# A minibinder against an endonuclease/exonuclease/phosphatase family protein

The starting design is a 78-residue minibinder that meets its target through an N-terminal loop and two helices. The target is an endonuclease/exonuclease/phosphatase family protein from Pseudomonadota, or possibly one domain of it.

Target sequence: MRILSYNIQAAINARSYLSYTWQWHRQILPGPAKRKTLARIAAYISQFDLVCLQEIDLGGLRNGFLNHVEQLRDLSGLPYALAQTNRRLGKLSLHGNLILSKTPLREVLNQPLPSRIPGRGVLAAAVESTHGALVVANVHLSLGALDQHRQLRFIRNRLAAWPDVLITGDYNCTPDAPQLRILAEHGYRSLGDASPTFPSWKPQKALDHAFLKGGLTARSHVSPQRDSDHLPRVIELDG

Starting design: QEQGAAGYAYSRQELEGMIEAVREPYRLFARLAERDSGASPELREIYRDILEALRDRLLELEELRAYNAEMEEEERQQ

The binder's loop and the start of its first helix lie against target Lys205. Further along, both helices present nonpolar side chains to target Tyr17, Thr21 and Trp24. The second helix then runs past target Arg88, Arg87, Arg120 and Arg116, pairing them with its own Asp49, Asp56, Glu60 and Glu63.

Every structure and effect here is computed, and none has been confirmed by experiment. Each variant is built on the running best, initially the starting design, and compared with it.

## The second helix and the target's arginines

Q: How does the A53Y variant bind the target compared with the running best?

A: It is predicted to bind more weakly. Binder Ala53 rests against target Arg87, and tyrosine keeps that contact while also reaching Leu89. But the binder shifts: its Pro25, Leu28 and Phe29 meet target Trp24, its Leu43 leaves that tryptophan, and its Phe29 leaves target Tyr17. Binder Asp49 also stops packing against target Arg88. Making room for the ring may cost more than it returns in this setting, and the swap is dropped.

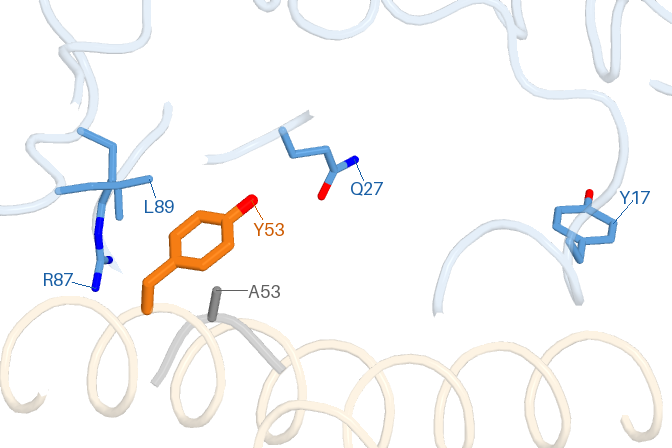
A53Y beside target Tyr17, Gln27, Arg87 and Leu89, with the old side chain in gray, the new one in orange and the target's residues in blue. Throughout, dashed lines are the polar contacts of just the one model drawn; the text follows the consensus of the predictions, so the two can differ.

Q: Is the D49Y+E60M+E63Q variant worth pursuing for binding?

A: No, it is predicted to bind far worse. Binder Asp49, Glu60 and Glu63 form salt bridges with target Arg88, Arg120 and Arg116, respectively. The first two also hydrogen-bond to the target backbone at Gly90 and Leu143. All three replacements are neutral, and the variant has no reliable placement. Lost charge pairing is a likely cause, though the blame cannot be divided among the swaps.

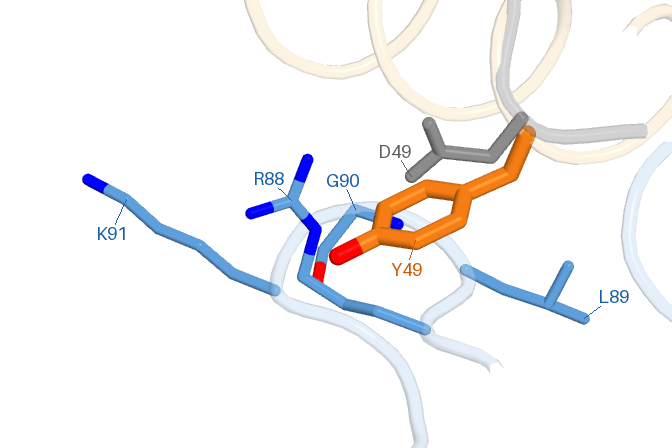
D49Y overlaid on the earlier pose, with target Arg88, Leu89, Gly90 and Lys91.

Q: What does R57D do to binding?

A: It is predicted to impair binding severely. Binder Arg57, in the second helix, lies against target Leu143 and close to the like charge of Arg120. An acid looks a natural partner for that arginine, yet no convincing complex emerges. Perhaps the long side chain provides packing that aspartate cannot, or another acid crowds binder Asp56 and Glu60. Arg57 stays.

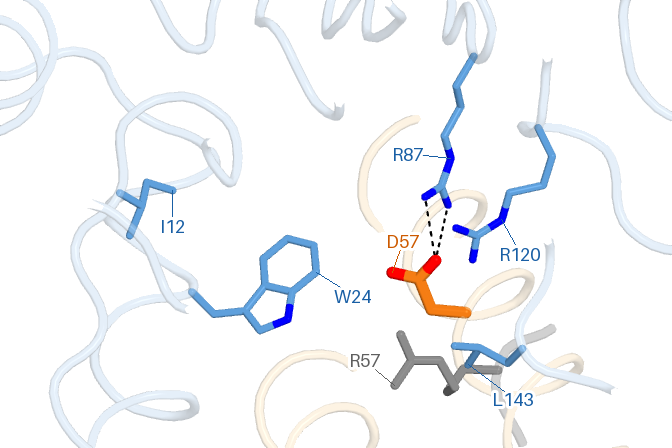
R57D among target Ile12, Trp24, Arg87, Arg120 and Leu143.

Q: After I46M+D56N+E63R, does the binder attach better than before?

A: No, it is expected to attach far less well. Binder Ile46 sits against target Trp24 and Leu92, and methionine substitutes a longer, more flexible chain. Asparagine at 56 removes the charge that pairs with target Arg87, while arginine at 63 sets a positive charge opposite target Arg116. The charge changes are plausible culprits, but with the variant's position uncertain, none of the three can be singled out.

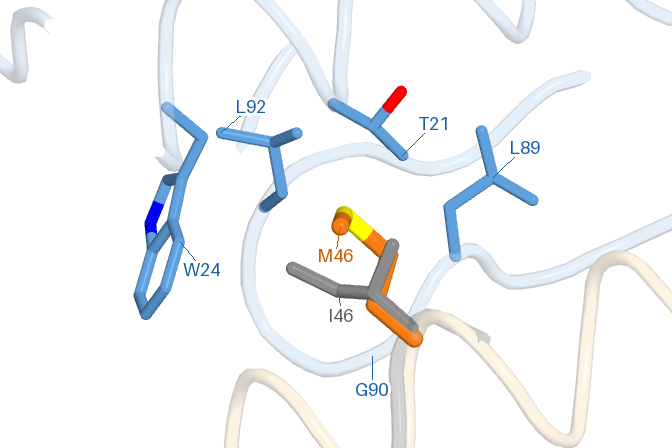
I46M overlaid on the earlier pose, near target Thr21, Trp24, Leu89, Gly90 and Leu92.

Q: Does the E60K variant enhance binding?

A: No, it greatly reduces predicted binding. Binder Glu60 nestles against target Ile117, Ser142 and Leu143, pairs with Arg120 and accepts a hydrogen bond from the Leu143 backbone. Lysine can neither accept that bond nor complement the arginine, and the binder finds no dependable fit. Because this swap comes alone, it is good evidence that the site favors an acid.

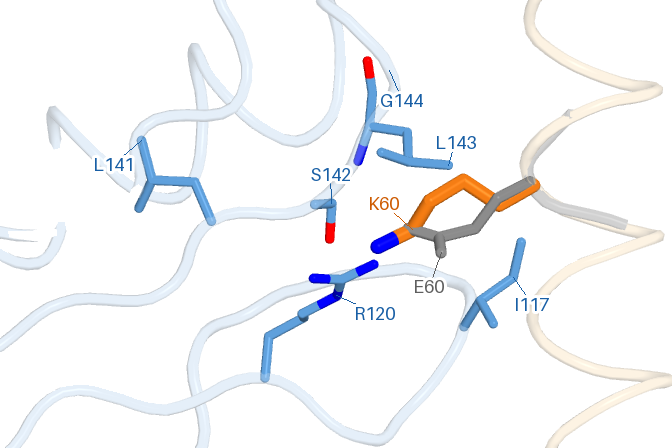
E60K overlaid on the earlier pose, with target Ile117, Arg120, Ser142 and Leu143.

## The N-terminal loop and the nonpolar face

Q: How does the A9V+D36N+I46L variant bind compared with the running best?

A: It is predicted to bind far more weakly. Binder Ala9 hydrogen-bonds through its backbone to target Lys205. Asp36, between the binder's helices, only grazes target His25, and Ile46 contacts target Trp24 and Leu92. The swaps look mild, yet they leave no trustworthy pose. A branched valine might disturb the loop, or leucine might fit differently, but the contacts do not settle the matter.

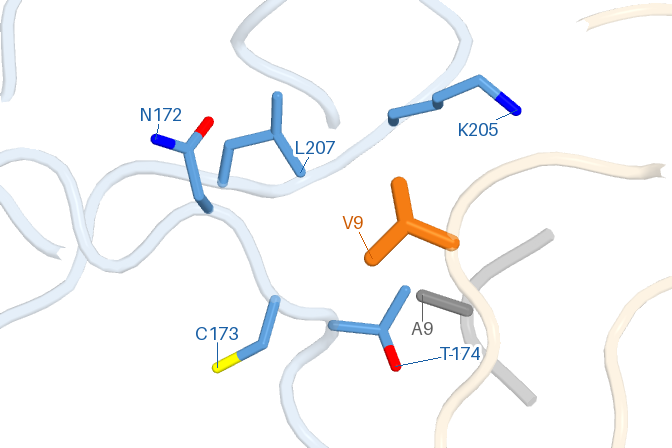
A9V near target Asn172, Cys173, Thr174, Lys205 and Leu207.

Q: Is the L54W variant worth pursuing for binding?

A: No, it is predicted to bind worse. Leu54, in the binder's second helix, touches target Tyr17, whereas tryptophan meets Ile28 in a shifted pose. Binder Phe29 trades target Tyr17 for Trp24, and binder Ile50 gains target Ile28. Meanwhile binder Leu43 and Ile46 lose target Trp24 and Leu92, respectively. The bulky ring seems to rearrange the packing without improving it, so the starting design remains the running best.

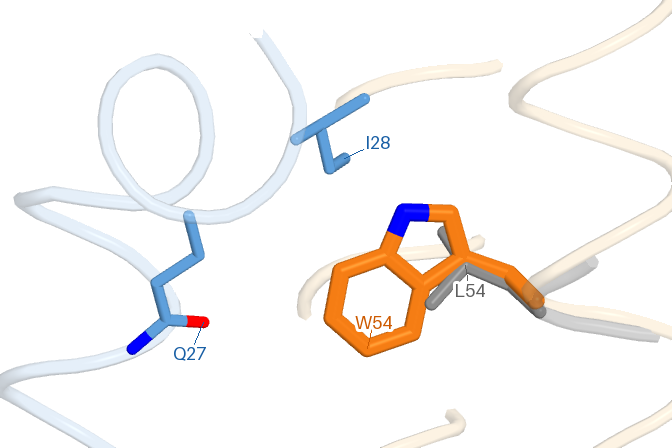
L54W beside target Gln27 and Ile28, with the old binder overlaid on the new pose.

Q: What does A5Y do to binding?

A: It is predicted to enhance binding. Position 5 lies in the binder's N-terminal loop, where neither alanine nor tyrosine makes a steady contact with the target. The contacts therefore offer no explanation for the gain. A5Y is carried forward in the new running best.

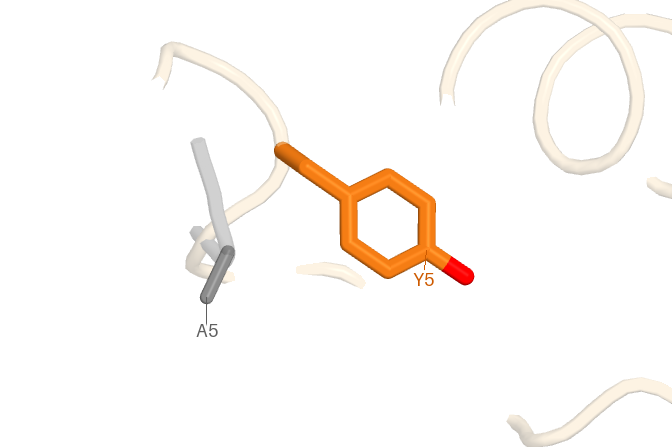
A5Y, with no target residue close enough to be drawn.

Q: After E14W, does the binder attach better than before?

A: No, it is expected to attach much less well. Glu14, in the binder's first helix, forms a salt bridge with target Lys205. Tryptophan removes the charge and adds bulk, and the complex can no longer be modelled with confidence. That ion pair probably helps hold this end of the binder in place, so Glu14 stays.

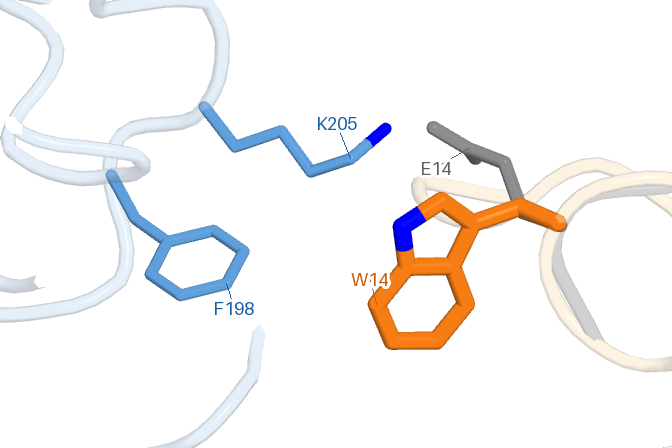
E14W overlaid on the earlier pose, beside target Phe198 and Lys205.

## Contacts spread along the binder

Q: Does the Y10L+F29Y+R57Q variant enhance binding?

A: No, it sharply reduces predicted binding. In the running best, binder Tyr10 leans on target Lys205, Phe29 on target Tyr17 and Leu18, and Arg57 on target Ile12, still near Arg120. The swaps remove an aromatic ring, add a hydroxyl at a largely nonpolar contact and neutralize a charge. Any of these could explain why no clear binding mode remains. As with R57D, removing the apparent repulsion at 57 comes with no overall gain.

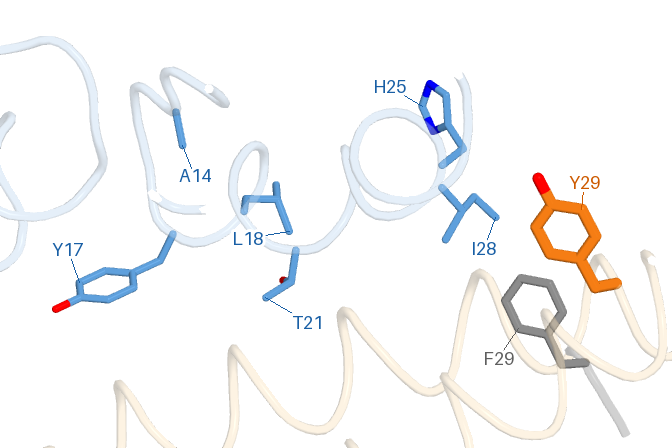
F29Y among target Ala14, Tyr17, Leu18, Thr21, His25 and Ile28.

Q: How does the Y8K+L43F+E63K variant bind compared with the running best?

A: It is predicted to bind far more weakly. Binder Tyr8 only brushes target Thr174, Leu43 rests on target Trp24, and Glu63 pairs with target Arg116 despite the nearby Asp147. The variant, which adds two positive charges and a bulkier ring, has no credible placement. Glutamine, arginine and lysine at 63 have now each accompanied a large loss. That suggests the acid matters, although other swaps are present every time.

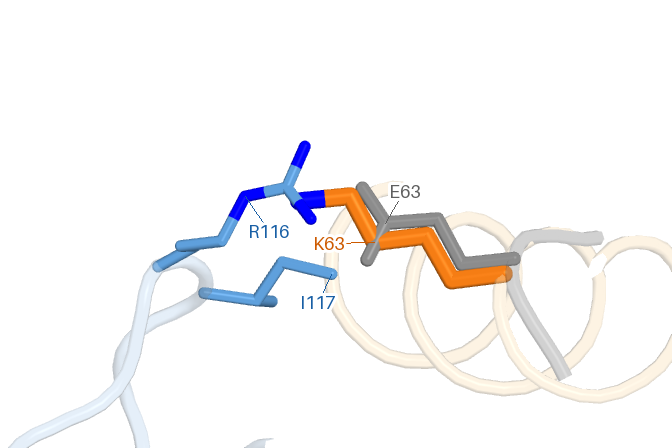
E63K overlaid on the earlier pose, next to target Arg116 and Ile117.

Q: Is the G7N+I46T+Y47L+A53Y variant worth pursuing for binding?

A: Yes, it is predicted to bind better, and all four swaps join the running best. Binder Gly7 only skims the target around Cys173 and Thr174, whereas asparagine hydrogen-bonds to the target backbone at Leu143 and Asn172. Binder Thr46 keeps target Leu92 but gives up Trp24, and Leu47 loses the tyrosine's packing on target Thr21 and hydrogen bond to His25. Binder Tyr53 extends from target Arg87 to Trp24 and Leu89.

The pose shifts as well. Binder Tyr10 leaves target Lys205 for Leu143, Asn172 and Leu207, while binder Pro25 and Phe29 lose target Ala14 and Tyr17. A53Y alone is unfavorable in the starting design, so the smaller residues at 46 and 47 may make room for it, or the new loop bonds may outweigh its cost. No single swap can take the credit.

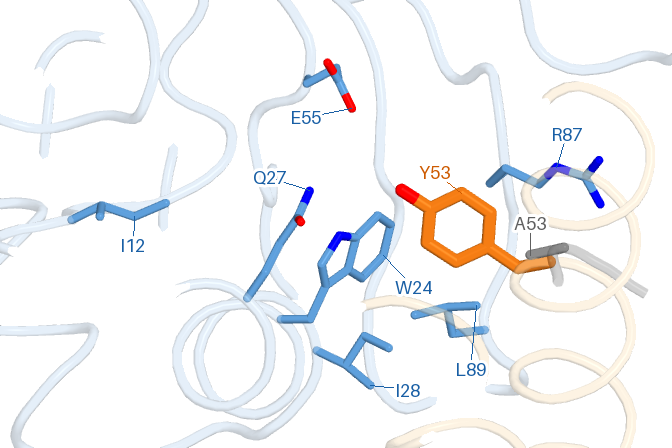
A53Y with nearby target residues, including Trp24, Ile28, Arg87 and Leu89.

Q: What does G4E+L61I+Y67E do to binding?

A: It is predicted to enhance binding, and all three swaps are kept. By this point binder Tyr67, in the second helix, has no steady target contact. Glutamate there pairs with target Arg116, lies against Gly144 and Ala145, and hydrogen-bonds to the backbone of Ala145 and Leu146. Binder Glu4 gives up glycine's backbone bond to target Leu146 and only lightly touches His149, Pro178 and Gln179. Binder Ile61 loosens the contact with target Leu143.

Elsewhere, binder Tyr5 now settles against target Ala145, His149 and Gln179. Binder Tyr10 loses target Asn172 and Leu207, and binder Ala21 loses target Tyr20. Glu67 is an appealing explanation, since a carboxylate suits both an arginine and backbone NH groups, but it is not tested alone.

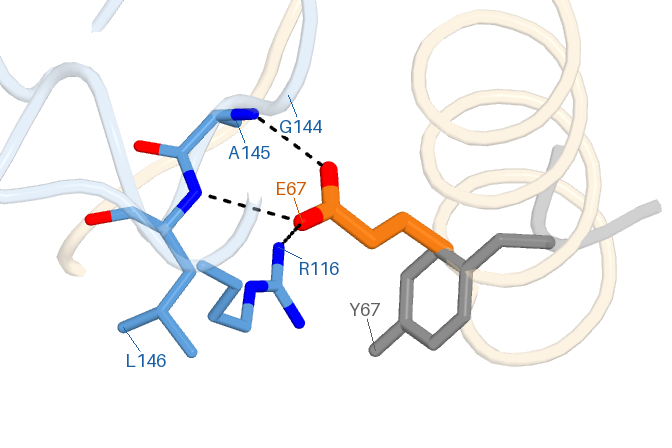
Y67E beside target Arg116, Gly144, Ala145 and Leu146.

## The first helix

Q: After P25A, does the binder attach better than before?

A: No, it is expected to attach about as before. Binder Pro25 now has no consistent target partner, while alanine touches target Trp24. Binder Tyr53 and Leu54 also pick up that tryptophan, and binder Glu63 loses its packing on target Ile117. These changes appear to be minor or to cancel, and the swap is not kept.

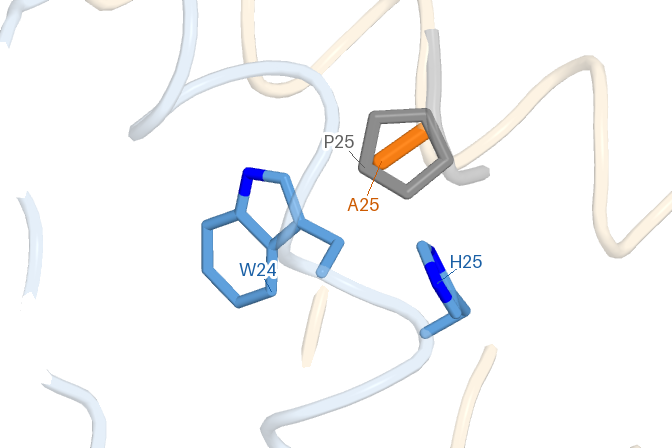
P25A near target Trp24 and His25.

Q: Does the R31A variant enhance binding?

A: No, predicted binding is essentially unaltered. Neither arginine nor alanine at binder position 31 holds a contact with the target, which probably explains the indifference. The running best keeps Arg31.

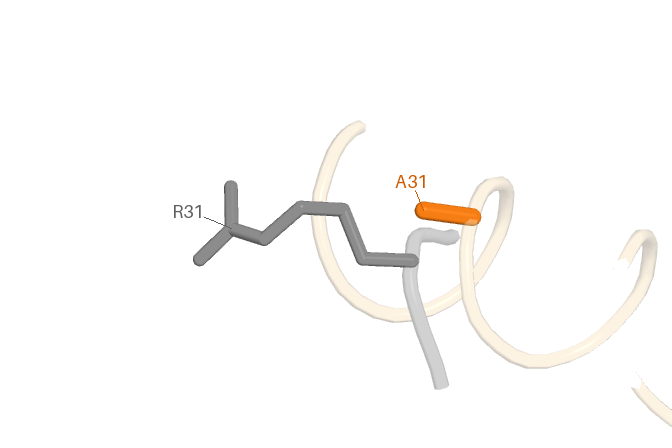
R31A, with no target residue near enough to be shown.

## What the target wants from a binder

The best design overall carries G4E+A5Y+G7N+I46T+Y47L+A53Y+L61I+Y67E. It is predicted to bind far better than the starting design, and its interface is modelled with confidence.

Final design: QEQEYANYAYSRQELEGMIEAVREPYRLFARLAERDSGASPELRETLRDILEYLRDRLLEIEELRAENAEMEEEERQQ

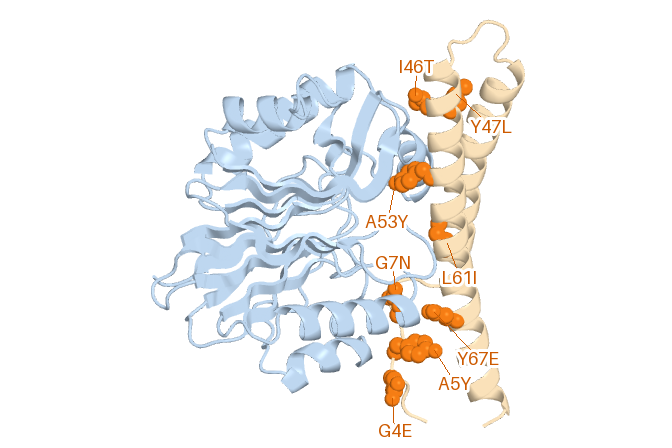
The whole final complex, with the target in pale blue, the binder in pale orange and the side chains that differ from the start as orange spheres.

The predictions favor an acidic second helix. Binder Asp56 pairs with target Arg87, Glu60 with Arg120, and Glu63 and Glu67 with Arg116. Binder Asp49, Glu60 and Glu67 also hydrogen-bond to the target backbone. Of these, only Glu60 is tested by a single swap. Around them, binder Thr46, Ile50, Tyr53, Leu59 and Leu64 supply packing against target Leu92, Ile28, Arg87, Ile117 and Leu143, respectively.

At the other end of the chain, the favored design has an acid at binder position 14 for target Lys205, supported by the Ala9 backbone and the Tyr10 ring. A small polar Asn7 bonds to the target backbone, and an aromatic Tyr5 covers target Ala145, Leu146, His149 and Gln179. Binder positions 25 and 31 tolerate alanine without benefit.

The predictions argue against removing or reversing the interface acids, and against replacing binder Arg57 merely because a like charge is near. They also disfavor adding bulk at 53 or 54 alone in the starting design: tyrosine at 53 is part of a predicted gain only when other positions change with it.